Side-chain replacements in a minibinder against SsgA

The target was the sporulation protein SsgA from Actinomycetes: MNMSGGGHTLADVALDITVECMDDRGIRHEIDTVLGYRRTDPFAVSMTFVTGEGNLVWTFGRDLLMRGAHSPTGDGDVHVSPAVSFTGRAMVSIELSSPDGHLVLLARTSDVDDFLTRSSAVVSPGTESEHFDVDMLISQVLAS

The starting design was a minibinder of 64 residues: MRMILKGWDIRMRIKKRRDPETGEEYKYLLVRFRKPRRGRRQYVMPVDDPEEMYEKIEEALRRR

Backbone model:
Amino acid sequence: MNMSGGGHTLADVALDITVECMDDRGIRHEIDTVLGYRRTDPFAVSMTFVTGEGNLVWTFGRDLLMRGAHSPTGDGDVHVSPAVSFTGRAMVSIELSSPDGHLVLLARTSDVDDFLTRSSAVVSPGTESEHFDVDMLISQVLAS
Amino acid sequence: MRMILKGWDIRMRIKKRRDPETGEEYKYLLVRFRKPRRGRRQYVMPVDDPEEMYEKIEEALRRR
């Protein structure tokens, strides 16, 4: 099963963006990425990293992305904060940690804002519980 | 709580955070689903009643 394929194609919002990361040598890399949102998973956003070896998906709280875009916010495996690119552009830093690896990504603030605006139109922040189905969430996790 | 279900390491905690604008503390639910070589999922749910949501999720997980 492809870890990322189903989530992208079924999203209520899918925004194609490019994110930056820096390797251990300080070389910047660009990664094609899809930000996804579905009303059936109303508390979460997905980041799908498009690679030549397949796609990798991270799903994390929309609230964390919203707050972190303006003030350092983090918990557990995900930390989000305002940042600046090498060229001085406003960015959002997204730090993803797991036993398998650690990744720090910079997304343009304009892209994050656009995505959050679109996802808020699907399910308004604060109304997520009205769309939340616990059994659906667990089924989606177990099927992935 | 912590549970292993079909290879997923599932952890859930009620946590507190302070809203920087209002200064008020509020509770939220942190839910983590981790499985090697699969995607990662971490939810932050700032719901009105995090204890109720915690129990709903825990009961649904036990049914699986």

At the site, the binder's fourth strand paired with the target's backbone at T59 and G61. On one side lay an acidic target loop carrying D75 and D77, with D63 and R67 on a nearby helix. On the other lay a largely hydrophobic surface formed by the target's F43, F132, V134, L137, I138, V141 and L142.

All structures here were predicted, and every binding outcome came from scoring those models rather than from measurement. Each mutant was compared with the baseline, meaning the best design up to that point.

1. G39P increased predicted affinity and became the baseline. The glycine, in the binder loop leading into the fourth strand, had only grazed the target's V57, whereas proline rested against it. Next door, binder R40 gained a salt bridge with target D77 and a contact with P99. Proline restricts the backbone, so it may have steadied the loop while also supplying some nonpolar surface.

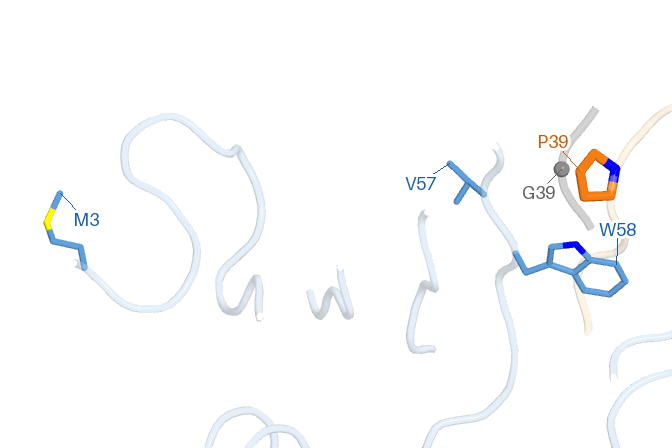
G39P beside target M3, V57 and W58, with the old side chain in gray, the new one in orange and target residues in blue. In every panel, a dashed line is a polar contact in that particular model; the description keeps to bonds found in a majority of the models.

2. P39Y underperformed in silico, so the proline stayed. Tyrosine still met the target's V57 and also reached S144, but binder R38 lost its own contact with S144 and R40 lost the salt bridge to D77. With both glycine and tyrosine trailing proline, loop shape probably mattered more here than side-chain size.

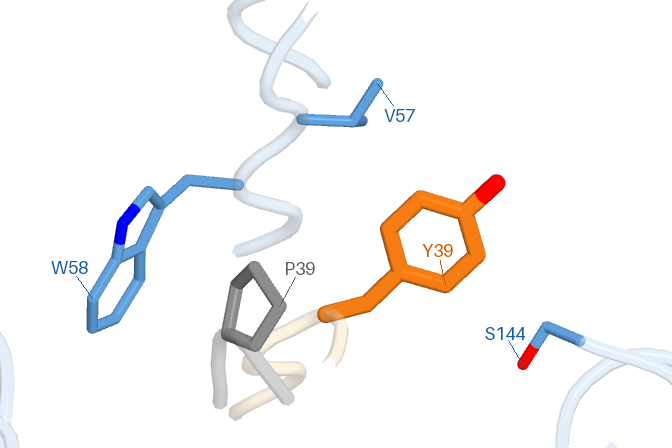
P39Y with target V57, W58 and S144.

3. F33R+R64Y was far inferior by the score and was dropped. No reliable pose emerged, so only the old contacts offered clues. Binder F33, on the third strand, had lain against target V141, while the terminal R64 had formed a salt bridge with D135, hydrogen-bonded to S139 and touched I138. Putting a charge against a hydrophobic surface and removing a salt bridge were both plausible costs, but their shares could not be separated.

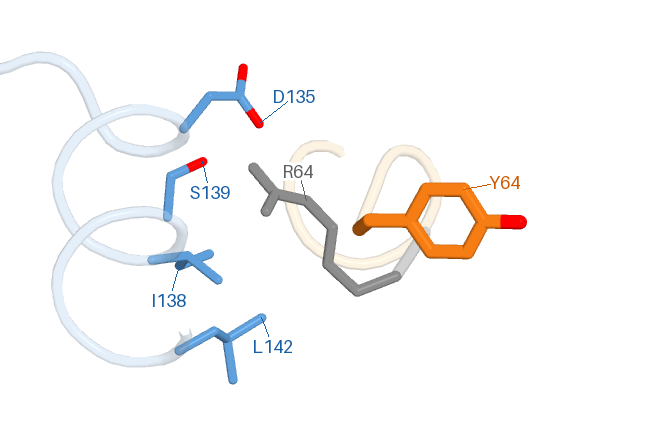
R64Y laid onto the earlier design's pose, near target D135, I138, S139 and L142.

4. M53R left predicted affinity about the same and was not kept. This binder helix position touched the target's F132 with either side chain, and arginine added a hydrogen bond to S129. Its long aliphatic stem could apparently stand in for methionine, but the new polar contact brought no evident benefit.

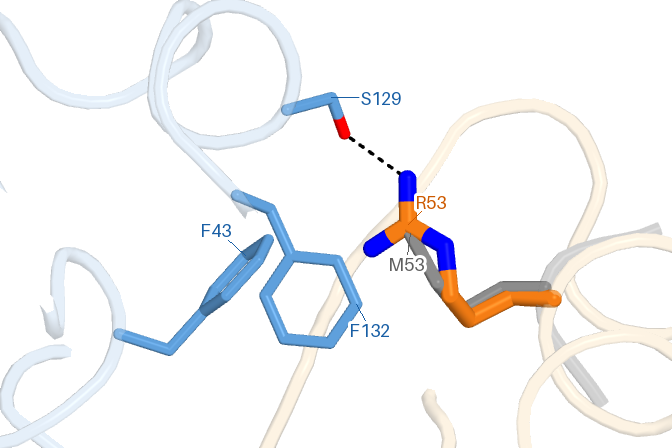
M53R among target F43, S129 and F132.

5. With K6R, the design performed on a par with the baseline in silico, and lysine was retained. Both residues leaned on the target's L142 from a binder loop. That contact presumably used the hydrocarbon portion that the two side chains share, leaving little to choose between their charged tips.

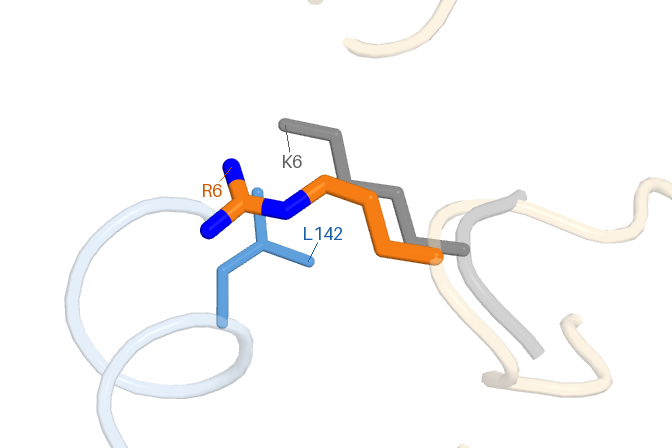
K6R next to target L142.

6. L30V+V47T was expected to reduce affinity and was set aside. On the binder's third strand, the shorter valine hardly reached target D75, which leucine had contacted. Threonine preserved the contact between binder position 47 and target F43, but brought a hydroxyl to a nonpolar spot. Either the lost reach or the added polarity could have been responsible.

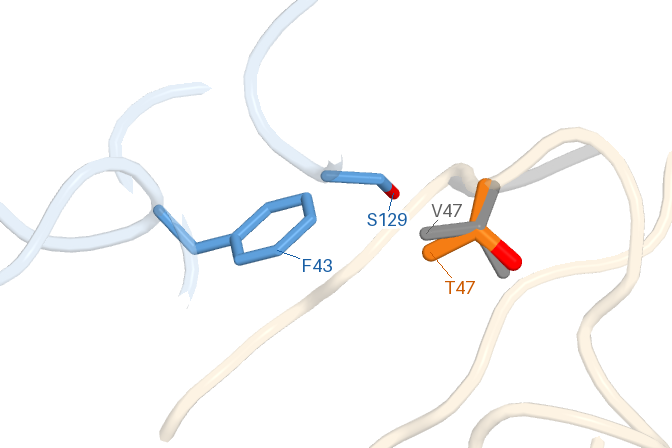
V47T near target F43 and S129.

7. Q42E outperformed the baseline in silico and replaced it. In the binder's fourth strand, glutamate preserved the backbone pairing with target T59 and G61, the contact with G76 and the hydrogen bond to the backbone of D77. It gave up a hydrogen bond to the backbone of D75 and newly touched V78. An acid so close to D77 would ordinarily look unfavorable, but a carboxylate accepts hydrogen bonds well from backbone NH groups, and a better fit to this loop may have outweighed the repulsion.

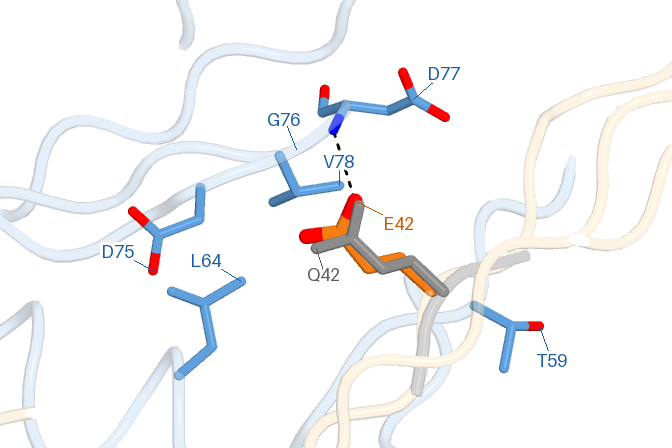
Q42E with target T59, L64, D75, G76, D77 and V78.

8. Predicted affinity decreased with P39E+R40Y, and neither replacement was carried forward. In the baseline, binder P39 nestled against target L56, V57 and W58; glutamate exchanged all of that for a hydrogen bond to S144. Tyrosine at binder position 40 still touched W58 and hydrogen-bonded to D77, but lacked arginine's salt bridge and its contacts with S97, S98 and P99. The loop seemed to have lost its fit at both positions, though neither replacement was tested alone.

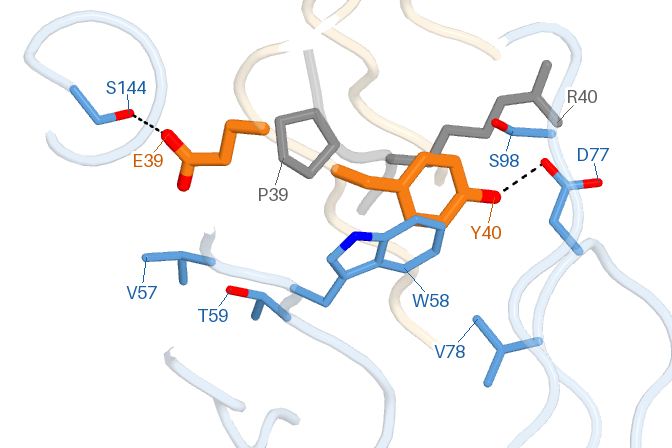
P39E+R40Y with target V57, W58, T59, D77, V78, S98 and S144.

9. R41V was roughly level by the score, leaving the baseline unchanged. The binder's arginine had touched target T59 and V141 from the fourth strand, while valine met only T59. Valine is well suited to strands, and the tie suggested that neither a positive charge nor a long reach was essential here.

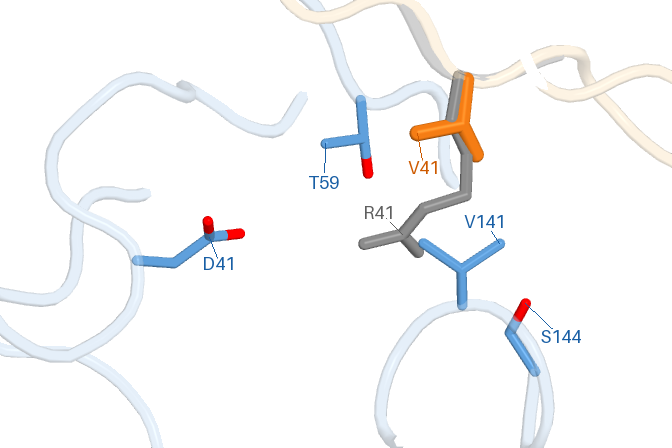
R41V among target D41, T59, V141 and S144.

10. L5V was not expected to change affinity appreciably and was not adopted. From the binder's first strand, the smaller side chain still reached target L142, and binder W8 and R64 picked up contacts with that same leucine. This part of the interface appeared to accept either aliphatic residue.

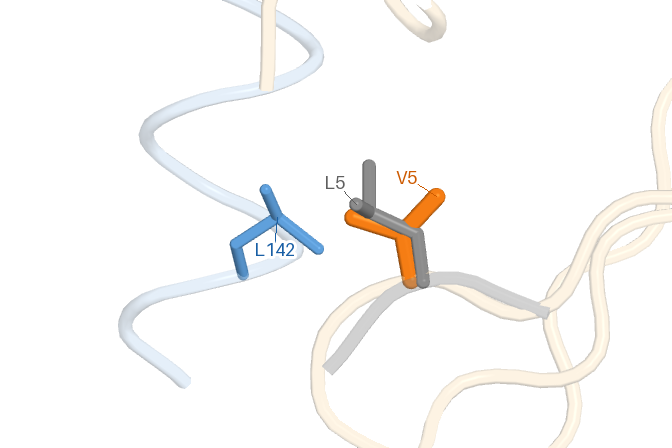
L5V beside target L142.

11. R13E+R32Q was superior by the score and became the new baseline. Binder position 13, on the second strand, had no consistent target contact before or after, and position 32, on the third, only brushed G76 and D77 with either residue. Binder E42 gained a contact with D77 while L30 lost one with D75, which did little to explain the result. Relieving crowded positive charge on this arginine-rich binder might have helped, but neither replacement could be credited individually.

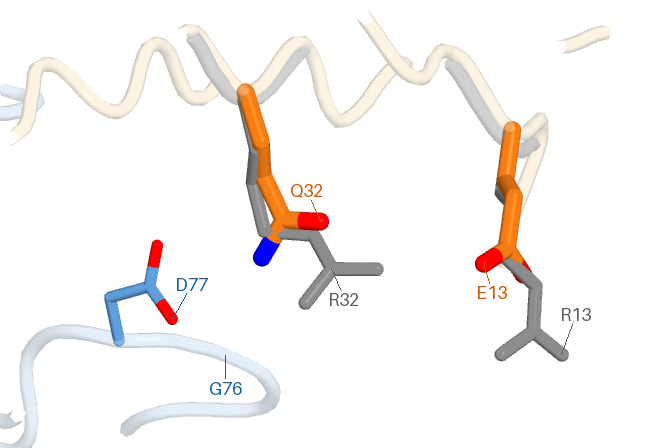
R13E+R32Q, with target G76 and D77.

12. Y28F made no real difference to predicted affinity, so tyrosine remained. Removing the hydroxyl from this third-strand binder residue eliminated its hydrogen bond to target D75, but the ring now lay against that aspartate, and binder R17 gained a salt bridge to it. The hydrogen bond was apparently dispensable, perhaps because these other contacts compensated.

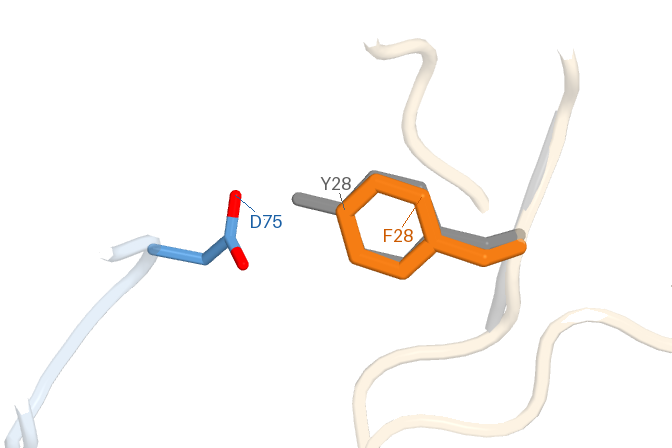
Y28F next to target D75.

13. F33L was expected to reduce affinity and was discarded. The binder's phenylalanine had spanned target L137 and V141, but leucine reached only V141, and binder Y43 also lost touch with T59. Since leucine is itself hydrophobic, the result suggested that the ring's size and shape were important for covering this part of the target helix.

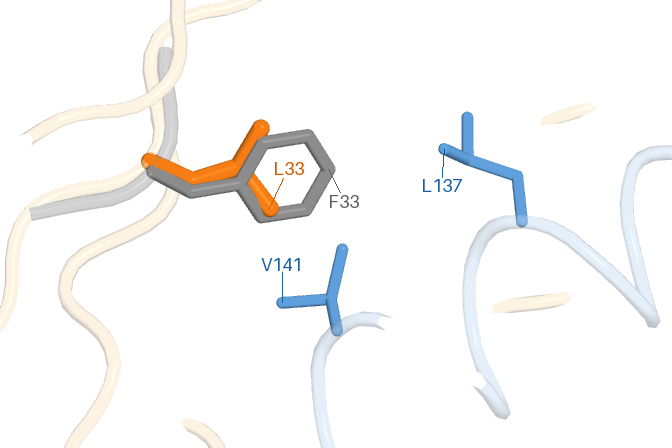
F33L with target L137 and V141.

14. R40T+E42F underperformed in silico, and the baseline stood. Threonine at binder position 40 kept the hydrogen bond to the backbone of target S97 but lost the D77 salt bridge and the contacts with W58, S98 and P99. Phenylalanine at position 42 preserved the strand pairing and found target F60 and L64, yet could not reproduce glutamate's hydrogen bonds to the backbone of D77 and V78. The new hydrophobic contacts apparently failed to make up for the combined losses.

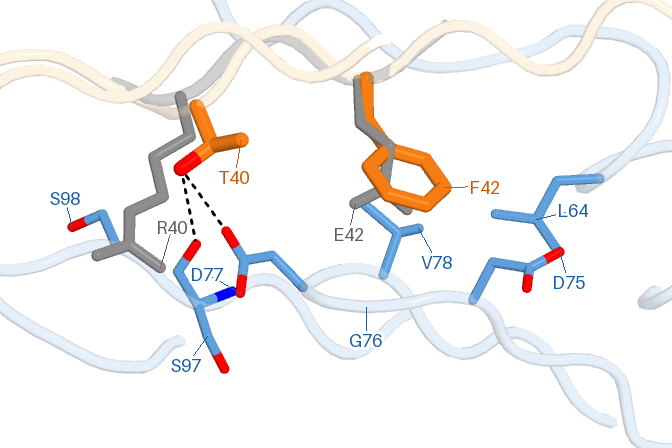
R40T+E42F among target L64, D75, G76, D77, V78, S97 and S98.

15. For P46L, predicted affinity was essentially unchanged, and the proline was kept. Either residue, in the binder loop after the fourth strand, sat against target D63. Proline's rigidity therefore seemed less important here than at binder position 39, with another nonpolar residue serving about as well.

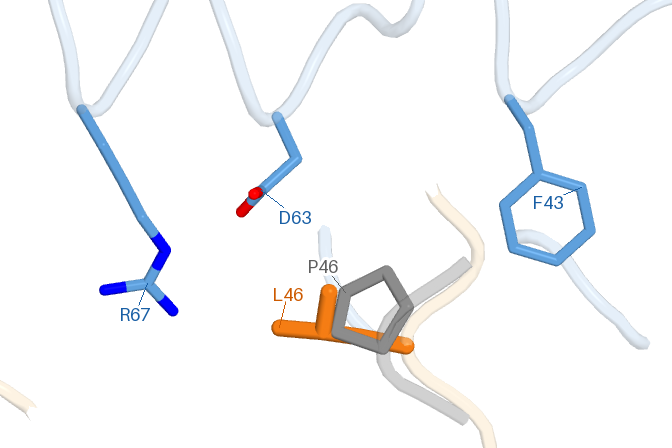
P46L near target F43, D63 and R67.

16. Predicted affinity decreased sharply with E42P+R63Y, which was not retained. Proline has no backbone NH to donate, and at binder position 42 it lost the pairing with target T59, although the bond to G61 survived. Glutamate's hydrogen bonds to the backbone of D77 and V78 disappeared too. On the binder helix, Y63 made no consistent target contact where arginine had formed a salt bridge with D135. The disrupted strand pairing was a likely cause, but the lost salt bridge may have contributed.

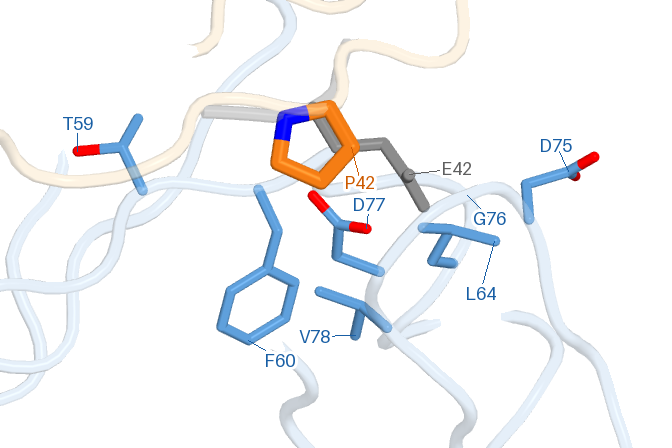
E42P with target T59, F60, L64, D75, G76, D77 and V78.

17. R38S+P46K was inferior by the score and was left behind. Binder R38 had only skimmed target S144, and serine made no lasting contact from that loop. Lysine at binder position 46 lost proline's contact with D63 and placed a positive charge near the target's R67. Repulsion would fit with the earlier tolerance of leucine there, though a cost from R38S could not be excluded.

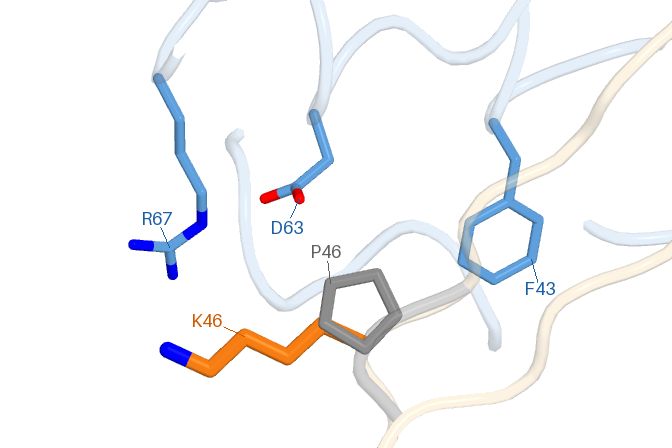
P46K near target F43, D63 and R67.

The best design overall came from mutant 11 and carried R13E+R32Q+G39P+Q42E. It far outperformed the starting design in silico, and its interface was predicted with confidence: MRMILKGWDIRMEIKKRRDPETGEEYKYLLVQFRKPRRPRREYVMPVDDPEEMYEKIEEALRRR

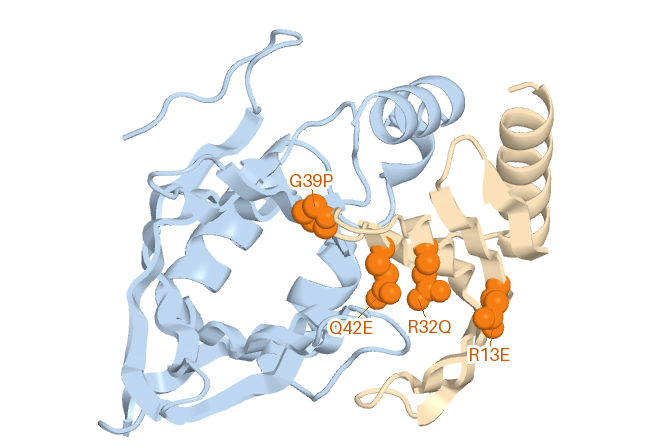
The whole final complex, with the target in pale blue, the binder in pale orange and side chains that differ from the start as orange spheres.

At the center of this site, the predictions favored a binder strand paired with target T59 and G61. Binder position 42 did best as glutamate, hydrogen-bonding to the backbone of target D77 and V78. Just before the strand, the preferred loop had proline at 39 against target V57 and W58, and arginine at 40 bridging to D77. Mutants that replaced these residues scored lower, although position 40 was only ever changed alongside another.

On the hydrophobic side, the models preferred a large aromatic residue at binder position 33, covering target L137 and V141. Binder Y43, M45, V47, I57 and L61 covered more of that surface, and R63 and R64 paired with target D135, though none of these was tested alone. Binder positions 5, 6, 28, 41, 46 and 53 each tolerated an alternative without a predicted gain, while E13 and Q32 were favored as a pair despite little direct contact.

The predictions argued against shrinking binder F33 or exchanging P39 for a bulky ring. More tentatively, since the evidence came from paired replacements, they discouraged proline within the pairing strand, removing the arginines that faced target D77 and D135, and placing lysine at binder position 46, near target R67.